Side-chain swaps in a minibinder against a DUF4157 protein

The starting design is a 91-residue minibinder that lays three helices against a largely hydrophobic surface of its target, a DUF4157 domain-containing protein from Actinomycetota, or possibly one domain of it.

Target sequence: MHLWQLRELGNRLNGSTLLGLAIARLGGANMKRGPRGMFVAEGYRLPFPLAGAFTVGDVVITPTDAPTLTGRHREMLAHEEAHAWQWFALLGLPFLPAYLLAMGWSMLRTGDRASANLFETLAGLERGGYRTRD

Starting binder: DQLKLFIKVLQIQQKLAQSLKKGKFDPPEVAKMIKKILKEAKKKTKNPKKQKKYKKLLKAVTIVAKIFEIMTKFAMKQTKTLLKQLKKIAQ

A model of the two together, with the target as the first chain:
Amino acid sequence: MHLWQLRELGNRLNGSTLLGLAIARLGGANMKRGPRGMFVAEGYRLPFPLAGAFTVGDVVITPTDAPTLTGRHREMLAHEEAHAWQWFALLGLPFLPAYLLAMGWSMLRTGDRASANLFETLAGLERGGYRTRD
Amino acid sequence: DQLKLFIKVLQIQQKLAQSLKKGKFDPPEVAKMIKKILKEAKKKTKNPKKQKKYKKLLKAVTIVAKIFEIMTKFAMKQTKTLLKQLKKIAQ
Repeated sequence: MHLWQLRELGNRLNGSTLLGLAIARLGGANMKRGPRGMFVAEGYRLPFPLAGAFTVGDVVITPTDAPTLTGRHREMLAHEEAHAWQWFALLGLPFLPAYLLAMGWSMLRTGDRASANLFETLAGLERGGYRTRD
Repeated sequence: DQLKLFIKVLQIQQKLAQSLKKGKFDPPEVAKMIKKILKEAKKKTKNPKKQKKYKKLLKAVTIVAKIFEIMTKFAMKQTKTLLKQLKKIAQ
């Protein structure tokens, strides 16, 4: 049994994957399967958040598509998968206010939302390229 | 079978959430540090616009920290309750 199977089940039980599926549907995205129990929601049309990809539970949501994420940007998908583990570790919804506090701290320390944000440094800043997280 | 897997997953999530609270990342403590910096900045400035901005930011940080505590408390309670019920069924 792989560790990601525990994550997949935990993010269903804590509700974060259901939230991710709901957000993806509201954004008009088409759901596809990703690696290691992840979902990739393609063609997300809402302007918030402004990012190349973002993760809610086990759902990676992107305005683009899975081949773009997995082909040339394999590190980007790995970066977003790390956020799925953070949703798991924080029991779902508590991750949101925790992330906002980490972002605020990073902004005060560095002027940047990510450089001193624990959740982003653990996910690998270089693996995710640049992005805006709100 | 699958019920035992559900129990294992919930136990791991519960332990991870408790470890974060005991570990080096403590969101309420991060909020205190942010507020300390903002309070010092508010005290040092004589610009009324900046004073108002710092007051708003202090309020926002306080609210976000409270939301974190409420959500975490609820999530931990739900996890504990579900564990108890699933363990009872598994026996």

Binder helix 1 runs along target L6, L9, L13 and F88 to L91, with its Q13 hydrogen bonding to the backbone of target G10 and F88. Binder F25, in a loop, rests against target A102, L118 and F119. Helix 2 covers target L101, W105 and L108, and helix 3 follows the target stretch from L91 to L101, including P94 and P97.

The structures and binding changes here all come from a computer model that assesses predicted interfaces; none is measured. Each candidate makes several swaps in the running best, initially the starting design, and is compared with it.

Candidate 1. F25→M + T72→W + T79→W is predicted to destabilize the complex severely, and the model cannot place the binder reliably. Methionine replaces the ring that lay against target L118 and F119, while the threonines only grazed target P94 and L91. Tryptophans may be too large for those margins, but the swaps cannot be judged separately.

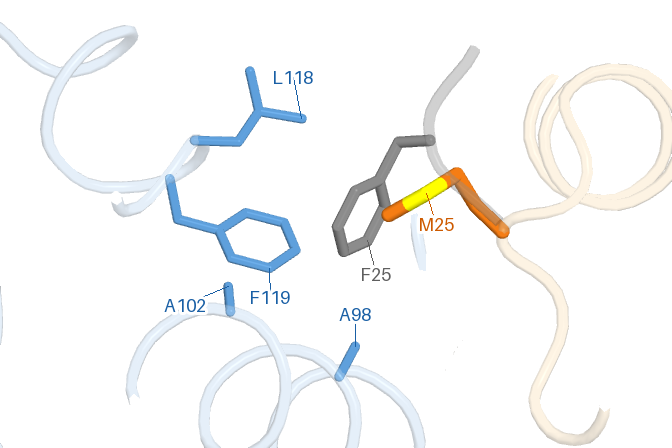
F25→M overlaid on the earlier pose near target A102, L118 and F119, with the old side chain gray, the new one orange and target residues blue. The close-ups each come from a single predicted structure, whose polar contacts are dashed; the text follows the consensus of the predictions, so the two can differ.

Candidate 2. With F6→L + Q13→Y + P27→L, the predicted effect is strongly negative, and the binding mode becomes uncertain. Binder Q13 fitted between target G10, F88 and L91, where a rigid tyrosine may lack room. The leucines also alter the contact with target L9 and a light touch on target A98 and L101.

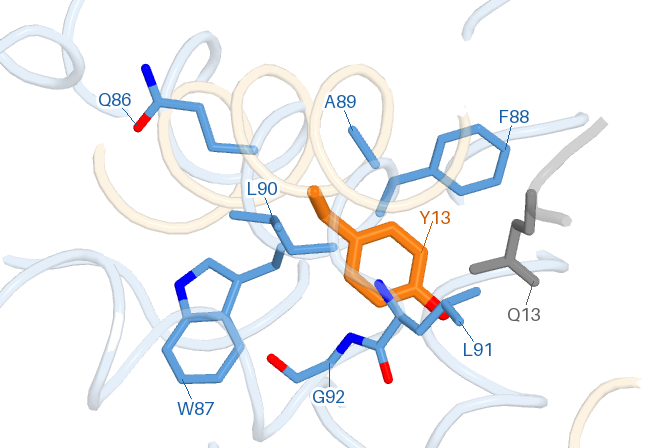
Q13→Y superimposed on the earlier pose, beside target residues Q86 to G92.

Candidate 3. L16→D + F25→Y + M33→E gives a large predicted loss, with no dependable placement. Binder L16 lay against target F88 and A89, and M33 against target W105. Carboxylates there would probably give up water without finding a compensating charge, and the tyrosine adds a hydroxyl to another nonpolar patch.

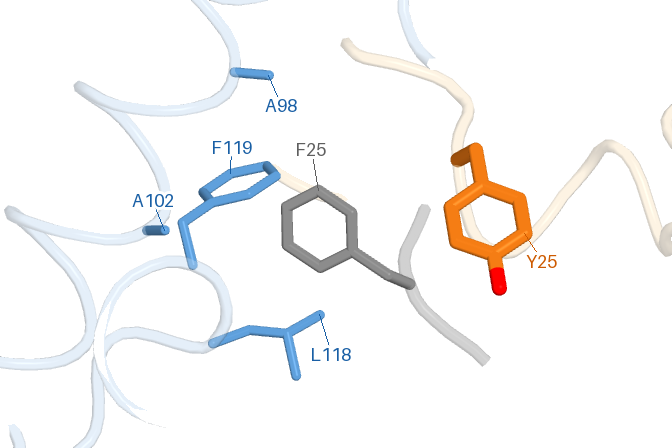
F25→Y set on the earlier pose, with target A98, A102, L118 and F119.

Candidate 4. K8→L + F68→L + L82→H is predicted to destabilize the complex greatly, leaving its geometry unsettled. Binder K8 had no consistent contact and L82 only brushed target L13, whereas F68 covered target P94, P97 and A98. Aromatic rings sit well against prolines, so losing that ring is the likeliest cause.

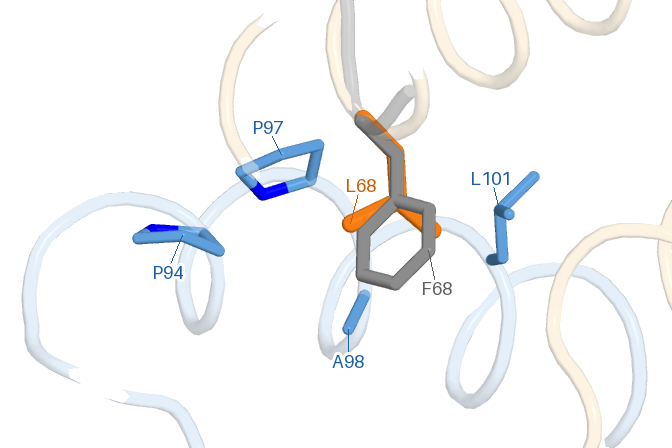
F68→L beside target P94, P97, A98 and L101.

Candidate 5. For I12→Y + M33→Y the predicted loss is large, and no trustworthy arrangement emerges. The old side chains met target F88 and W105, respectively. An aromatic partner does not guarantee a fit for another ring, and these tyrosines may be too bulky or polar for the spaces available.

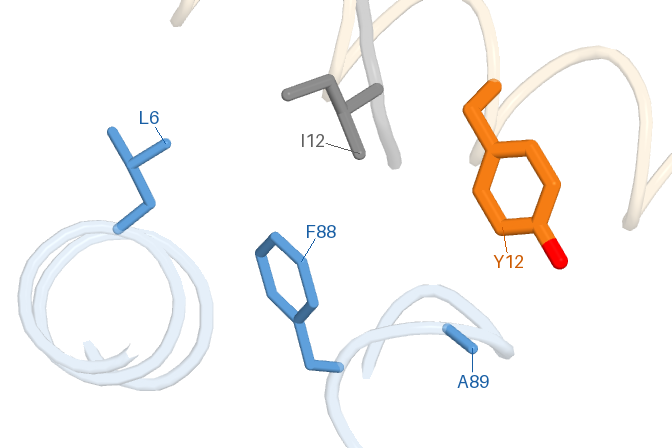
I12→Y with target L6, F88 and A89.

Candidate 6. V9→T + Q13→S + V64→L has a strongly negative predicted effect. Binder T9 keeps target L6, L9 and F88 as neighbors, but brings a hydroxyl among them. S13 retains the hydrogen bond to the target F88 backbone and loses G10 and L91, while L64 keeps the valine's partners. Burying the threonine hydroxyl could be costly, though the contacts do not single out a cause.

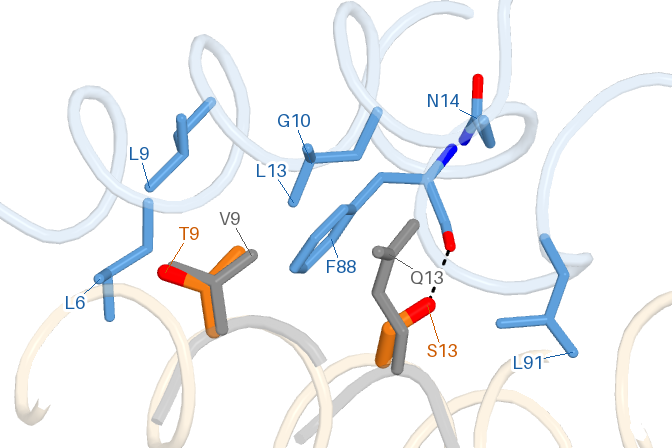
Q13→S and V9→T among target L6, L9, G10, L13, N14, F88 and L91.

Candidate 7. Q13→M + L16→N + A17→L brings a large predicted loss, and the model finds no convincing way to dock it. Methionine cannot reproduce the glutamine's hydrogen bonds, asparagine puts a polar group by target F88 and A89, and leucine adds bulk where alanine met target L91. Any of these could unseat helix 1.

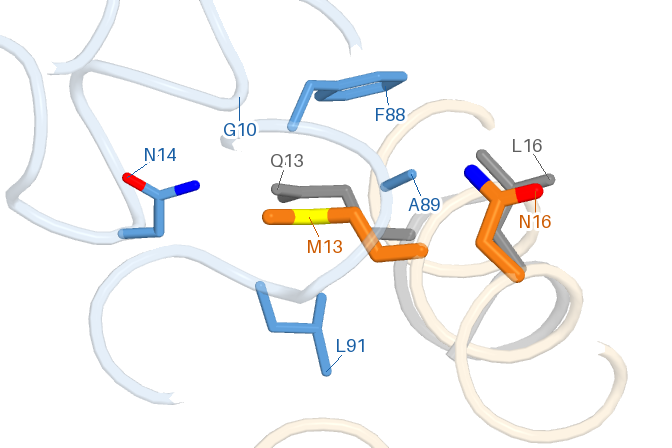
Q13→M and L16→N near target G10, N14, F88, A89 and L91.

Candidate 8. The predicted effect of P27→G + F68→K is strongly negative, with the binder's position unresolved. Lysine puts a charge where a ring covered target P94, P97 and A98, which fits the suspicion raised by F68→L. Glycine may also loosen helix 2 where proline skimmed target A98 and L101.

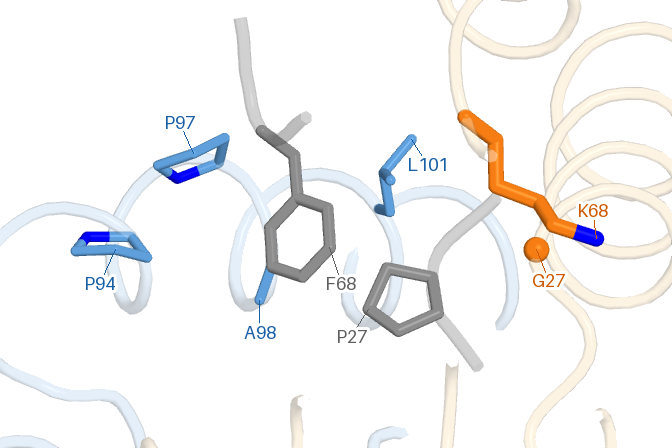
F68→K and P27→G overlaid on the earlier pose, with target P94, P97, A98 and L101.

Candidate 9. I12→Y + A75→Y is predicted to destabilize the complex substantially. Binder Y12 reaches beyond target F88 to L3, L6 and W85, and Y75 keeps target L91 and P94. However, binder L10, Q13 and A17 lose their packing with target L13, G10 and L91, respectively. The large rings may prop the surfaces apart.

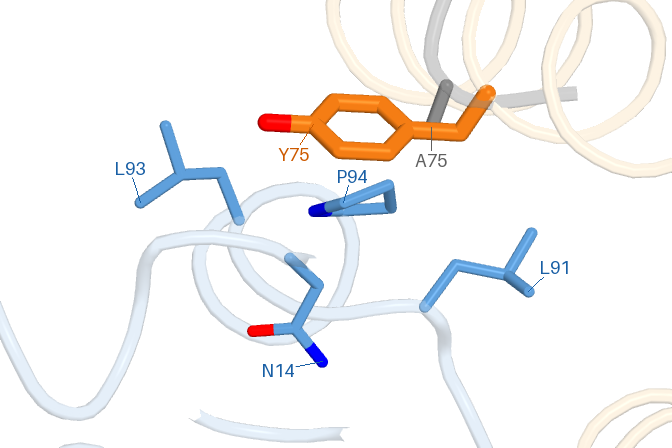
A75→Y next to target N14, L91, L93 and P94.

Candidate 10. A large predicted loss follows F6→D + M71→K, and the docking is unreliable. Binder F6 covered target L9, and M71 lay across target L93, P94 and P97. Lysine has roughly methionine's reach, but its charged tip, like the aspartate, probably finds little to pair with on these nonpolar surfaces.

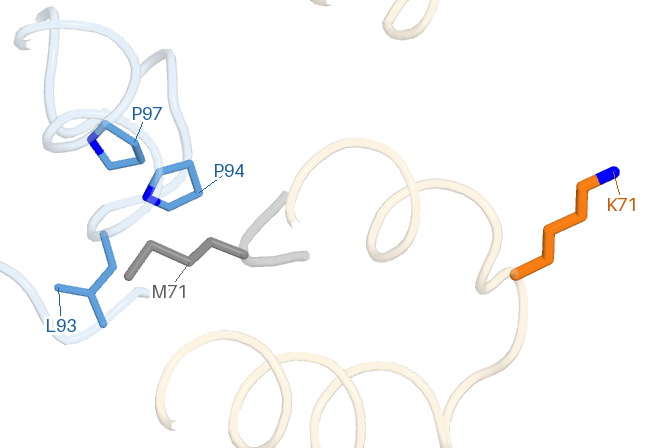
M71→K placed on the earlier pose, beside target L93, P94 and P97.

Candidate 11. With L5→K + L16→G + A31→V, the predicted effect is heavily negative. Binder K5 keeps target M1 but loses L9, G16 gives up target F88 and scarcely reaches A89, and V31 still meets target L101. Binder L20 and V30 lose contacts too. Glycine is a plausible cause, since it removes a hydrophobic side chain and tends to weaken helices.

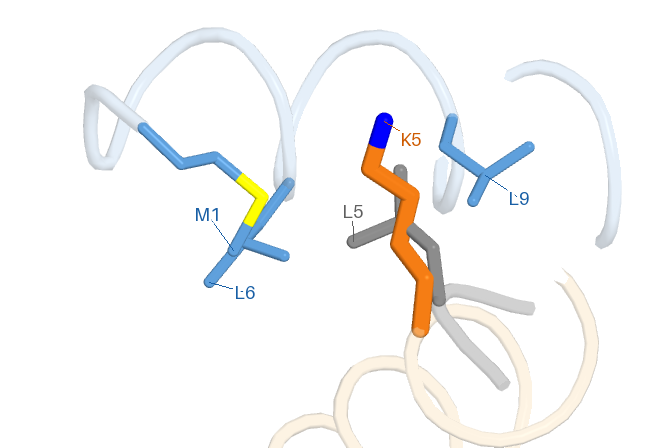
L5→K alongside target M1, L6 and L9.

Candidate 12. L5→K + I37→E + Q78→R is predicted to stabilize the complex and becomes the running best. Binder E37 keeps target W105, adds L108 and forms a salt bridge with target R109. R78 hydrogen bonds to the target L13 backbone, where glutamine had no lasting contact. K5 only skims target L9, so the new polar links probably supply the gain. Since L5→K also appeared in candidate 11, it is at least tolerable in this combination.

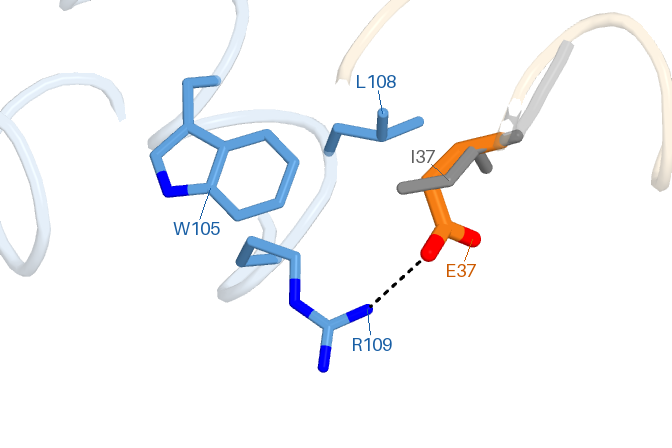
I37→E with target W105, L108 and R109.

Candidate 13. Q13→S + V30→L + L82→Q yields a predicted gain and is carried forward. Binder L30 extends from target L101 to A102 and W105. Q82 hydrogen bonds to the target L13 backbone, while R78 shifts to the backbone of target N14 and L91. S13 loses the glutamine's hydrogen bonds and only grazes target F88 and L91. The new contacts seem to outweigh that, and serine alone need not explain candidate 6.

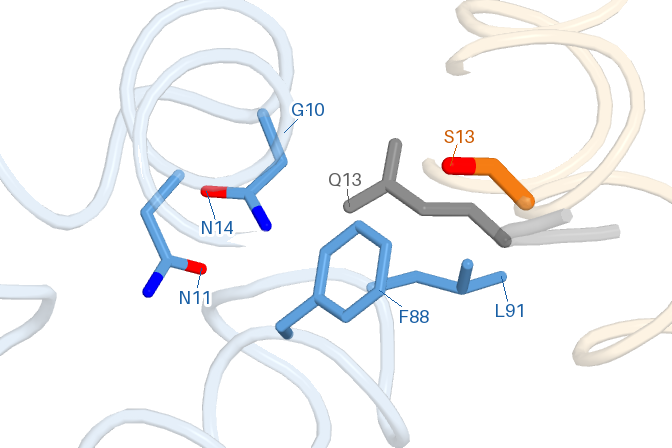
Q13→S near target G10, N11, N14, F88 and L91.

Candidate 14. F6→R + L30→F + R78→S is predicted to destabilize the complex sharply. Binder R6 keeps target L9 and adds L13, but F30 loses target L101 and A102 and hardly meets W105. S78 loses the arginine's backbone hydrogen bonds. Serine is presumably too short there, and phenylalanine seems the wrong shape for the leucine's place.

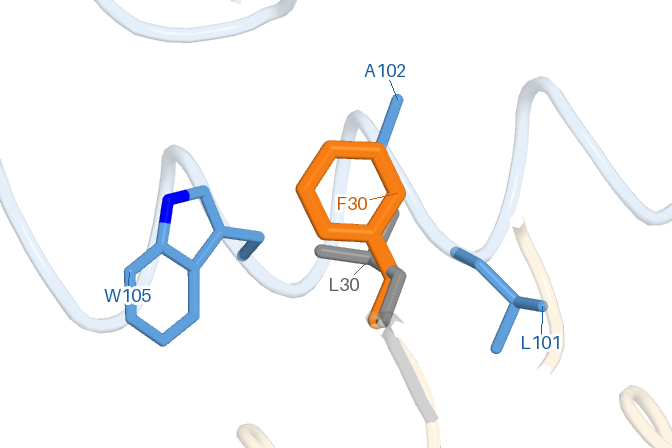
L30→F beside target L101, A102 and W105.

Candidate 15. For I34→R + T72→L the predicted effect is strongly negative, and no credible binding mode remains. Binder I34 sat among target L101, W105 and L108, where a charge would be hard to bury. That is the likelier problem, although enlarging T72 beside target P94 also accompanied a large predicted loss in candidate 1.

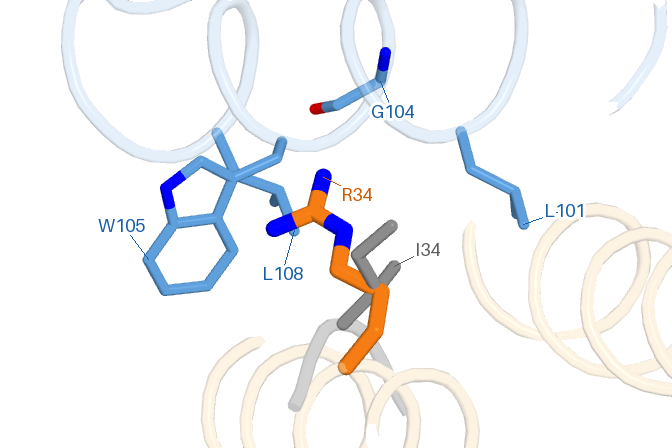
I34→R superimposed on the earlier pose, with target L101, G104, W105 and L108.

Candidate 16. I12→G + L30→A + A65→G produces a large predicted loss. Binder G12 leaves target L6 and F88, A30 leaves target L101, A102 and W105, and G65 remains marginal to target L101. New contacts from binder F25 and P27 to target A102 and A98 apparently cannot make up for the lost packing, and the glycines may soften their helices.

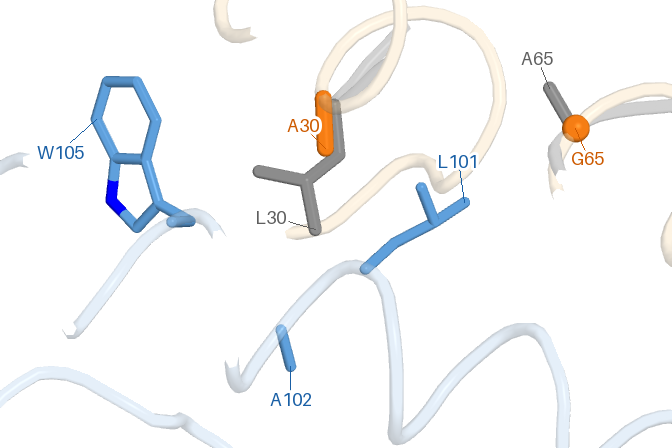
L30→A and A65→G near target L101, A102 and W105.

Candidate 17. The predicted effect of L16→V + A41→R is positive, making this the running best. Binder R41 lies against target L108 and hydrogen bonds to its backbone, which alanine did not reach. V16 keeps target A89, and binder L20, F25 and M76 gain target A89, L90 and L91, respectively. Positions 12 and 16 both release target F88, and binder E37 loses its salt bridge. The arginine's anchor and the resettled packing probably more than compensate.

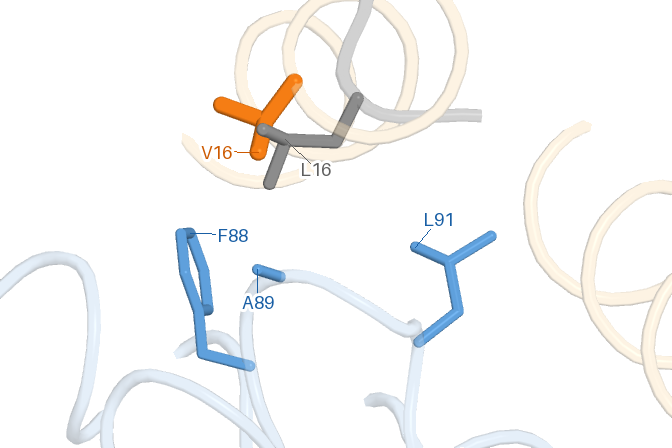
L16→V with target F88, A89 and L91.

Candidate 18. L38→Y + A75→L incurs a large predicted loss, so neither swap is kept. Binder Y38 still meets target L108, and L75 still meets target L91 and P94. Elsewhere, binder K8, I12 and F25 pick up contacts, but L10, A17 and F25 lose target L13, L91 and L90, respectively. L10 and A17 lost the same partners in candidate 9, suggesting that bulk at binder position 75 displaces helix 1.

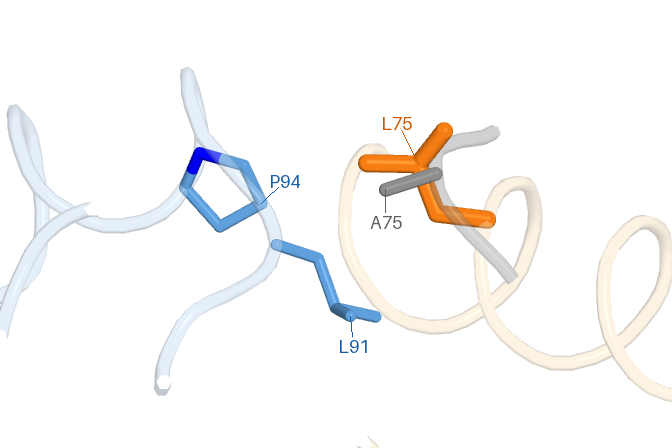
A75→L beside target L91 and P94.

Candidate 19. P27→R + I67→M + R78→E is predicted to destabilize the complex greatly. Binder R27 leaves target A98, M67 only brushes target P97, and E78 loses the backbone hydrogen bonds to target N14 and L91. Binder I12 and F25 also shed contacts. Arginine can donate to backbone carbonyls and glutamate cannot, which probably contributes.

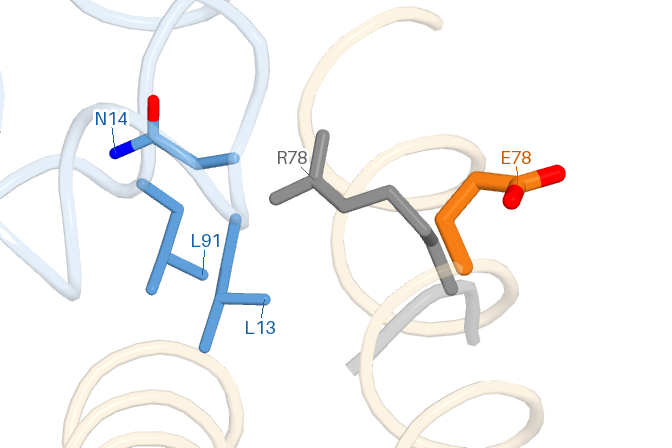
R78→E near target L13, N14 and L91.

The best design overall is candidate 17, carrying L5→K + Q13→S + L16→V + V30→L + I37→E + A41→R + Q78→R + L82→Q. Its predicted gain over the start is large, and its interface is modelled with confidence.

Final binder: DQLKKFIKVLQISQKVAQSLKKGKFDPPELAKMIKKELKERKKKTKNPKKQKKYKKLLKAVTIVAKIFEIMTKFAMKRTKTQLKQLKKIAQ

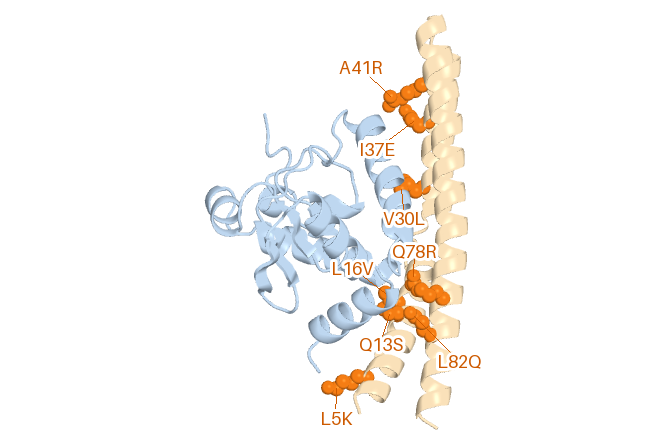
The whole final complex, with the target pale blue, the binder pale orange and side chains that differ from the start as orange spheres.

Since no swap was tested alone, the preferences at individual positions are inferences. The predictions favor a closely fitted hydrophobic center. That means binder F68, with V64, I67 and M71, over the target's P94 to L101 stretch, and F25 against target L90, L118 and F119. Around target W105 they favor M33, I34 and a medium aliphatic residue at binder position 30, where leucine appears to fit better than valine, alanine or phenylalanine. Helix 1 suits nonpolar side chains at 6, 9, 12, 16 and 20, and helix 3 a small one at 75.

At the edges, the predictions favor long hydrogen-bond donors that reach the target backbone: binder R41 to target L108, R78 to target N14 and L91, and Q82 to target L13. The starting hydrogen bonds from binder Q13 and the salt bridge from E37 appear dispensable. The changes to avoid, by these predictions, are charges in the hydrophobic center, glycines in place of packing side chains, and extra bulk where the surfaces already meet closely.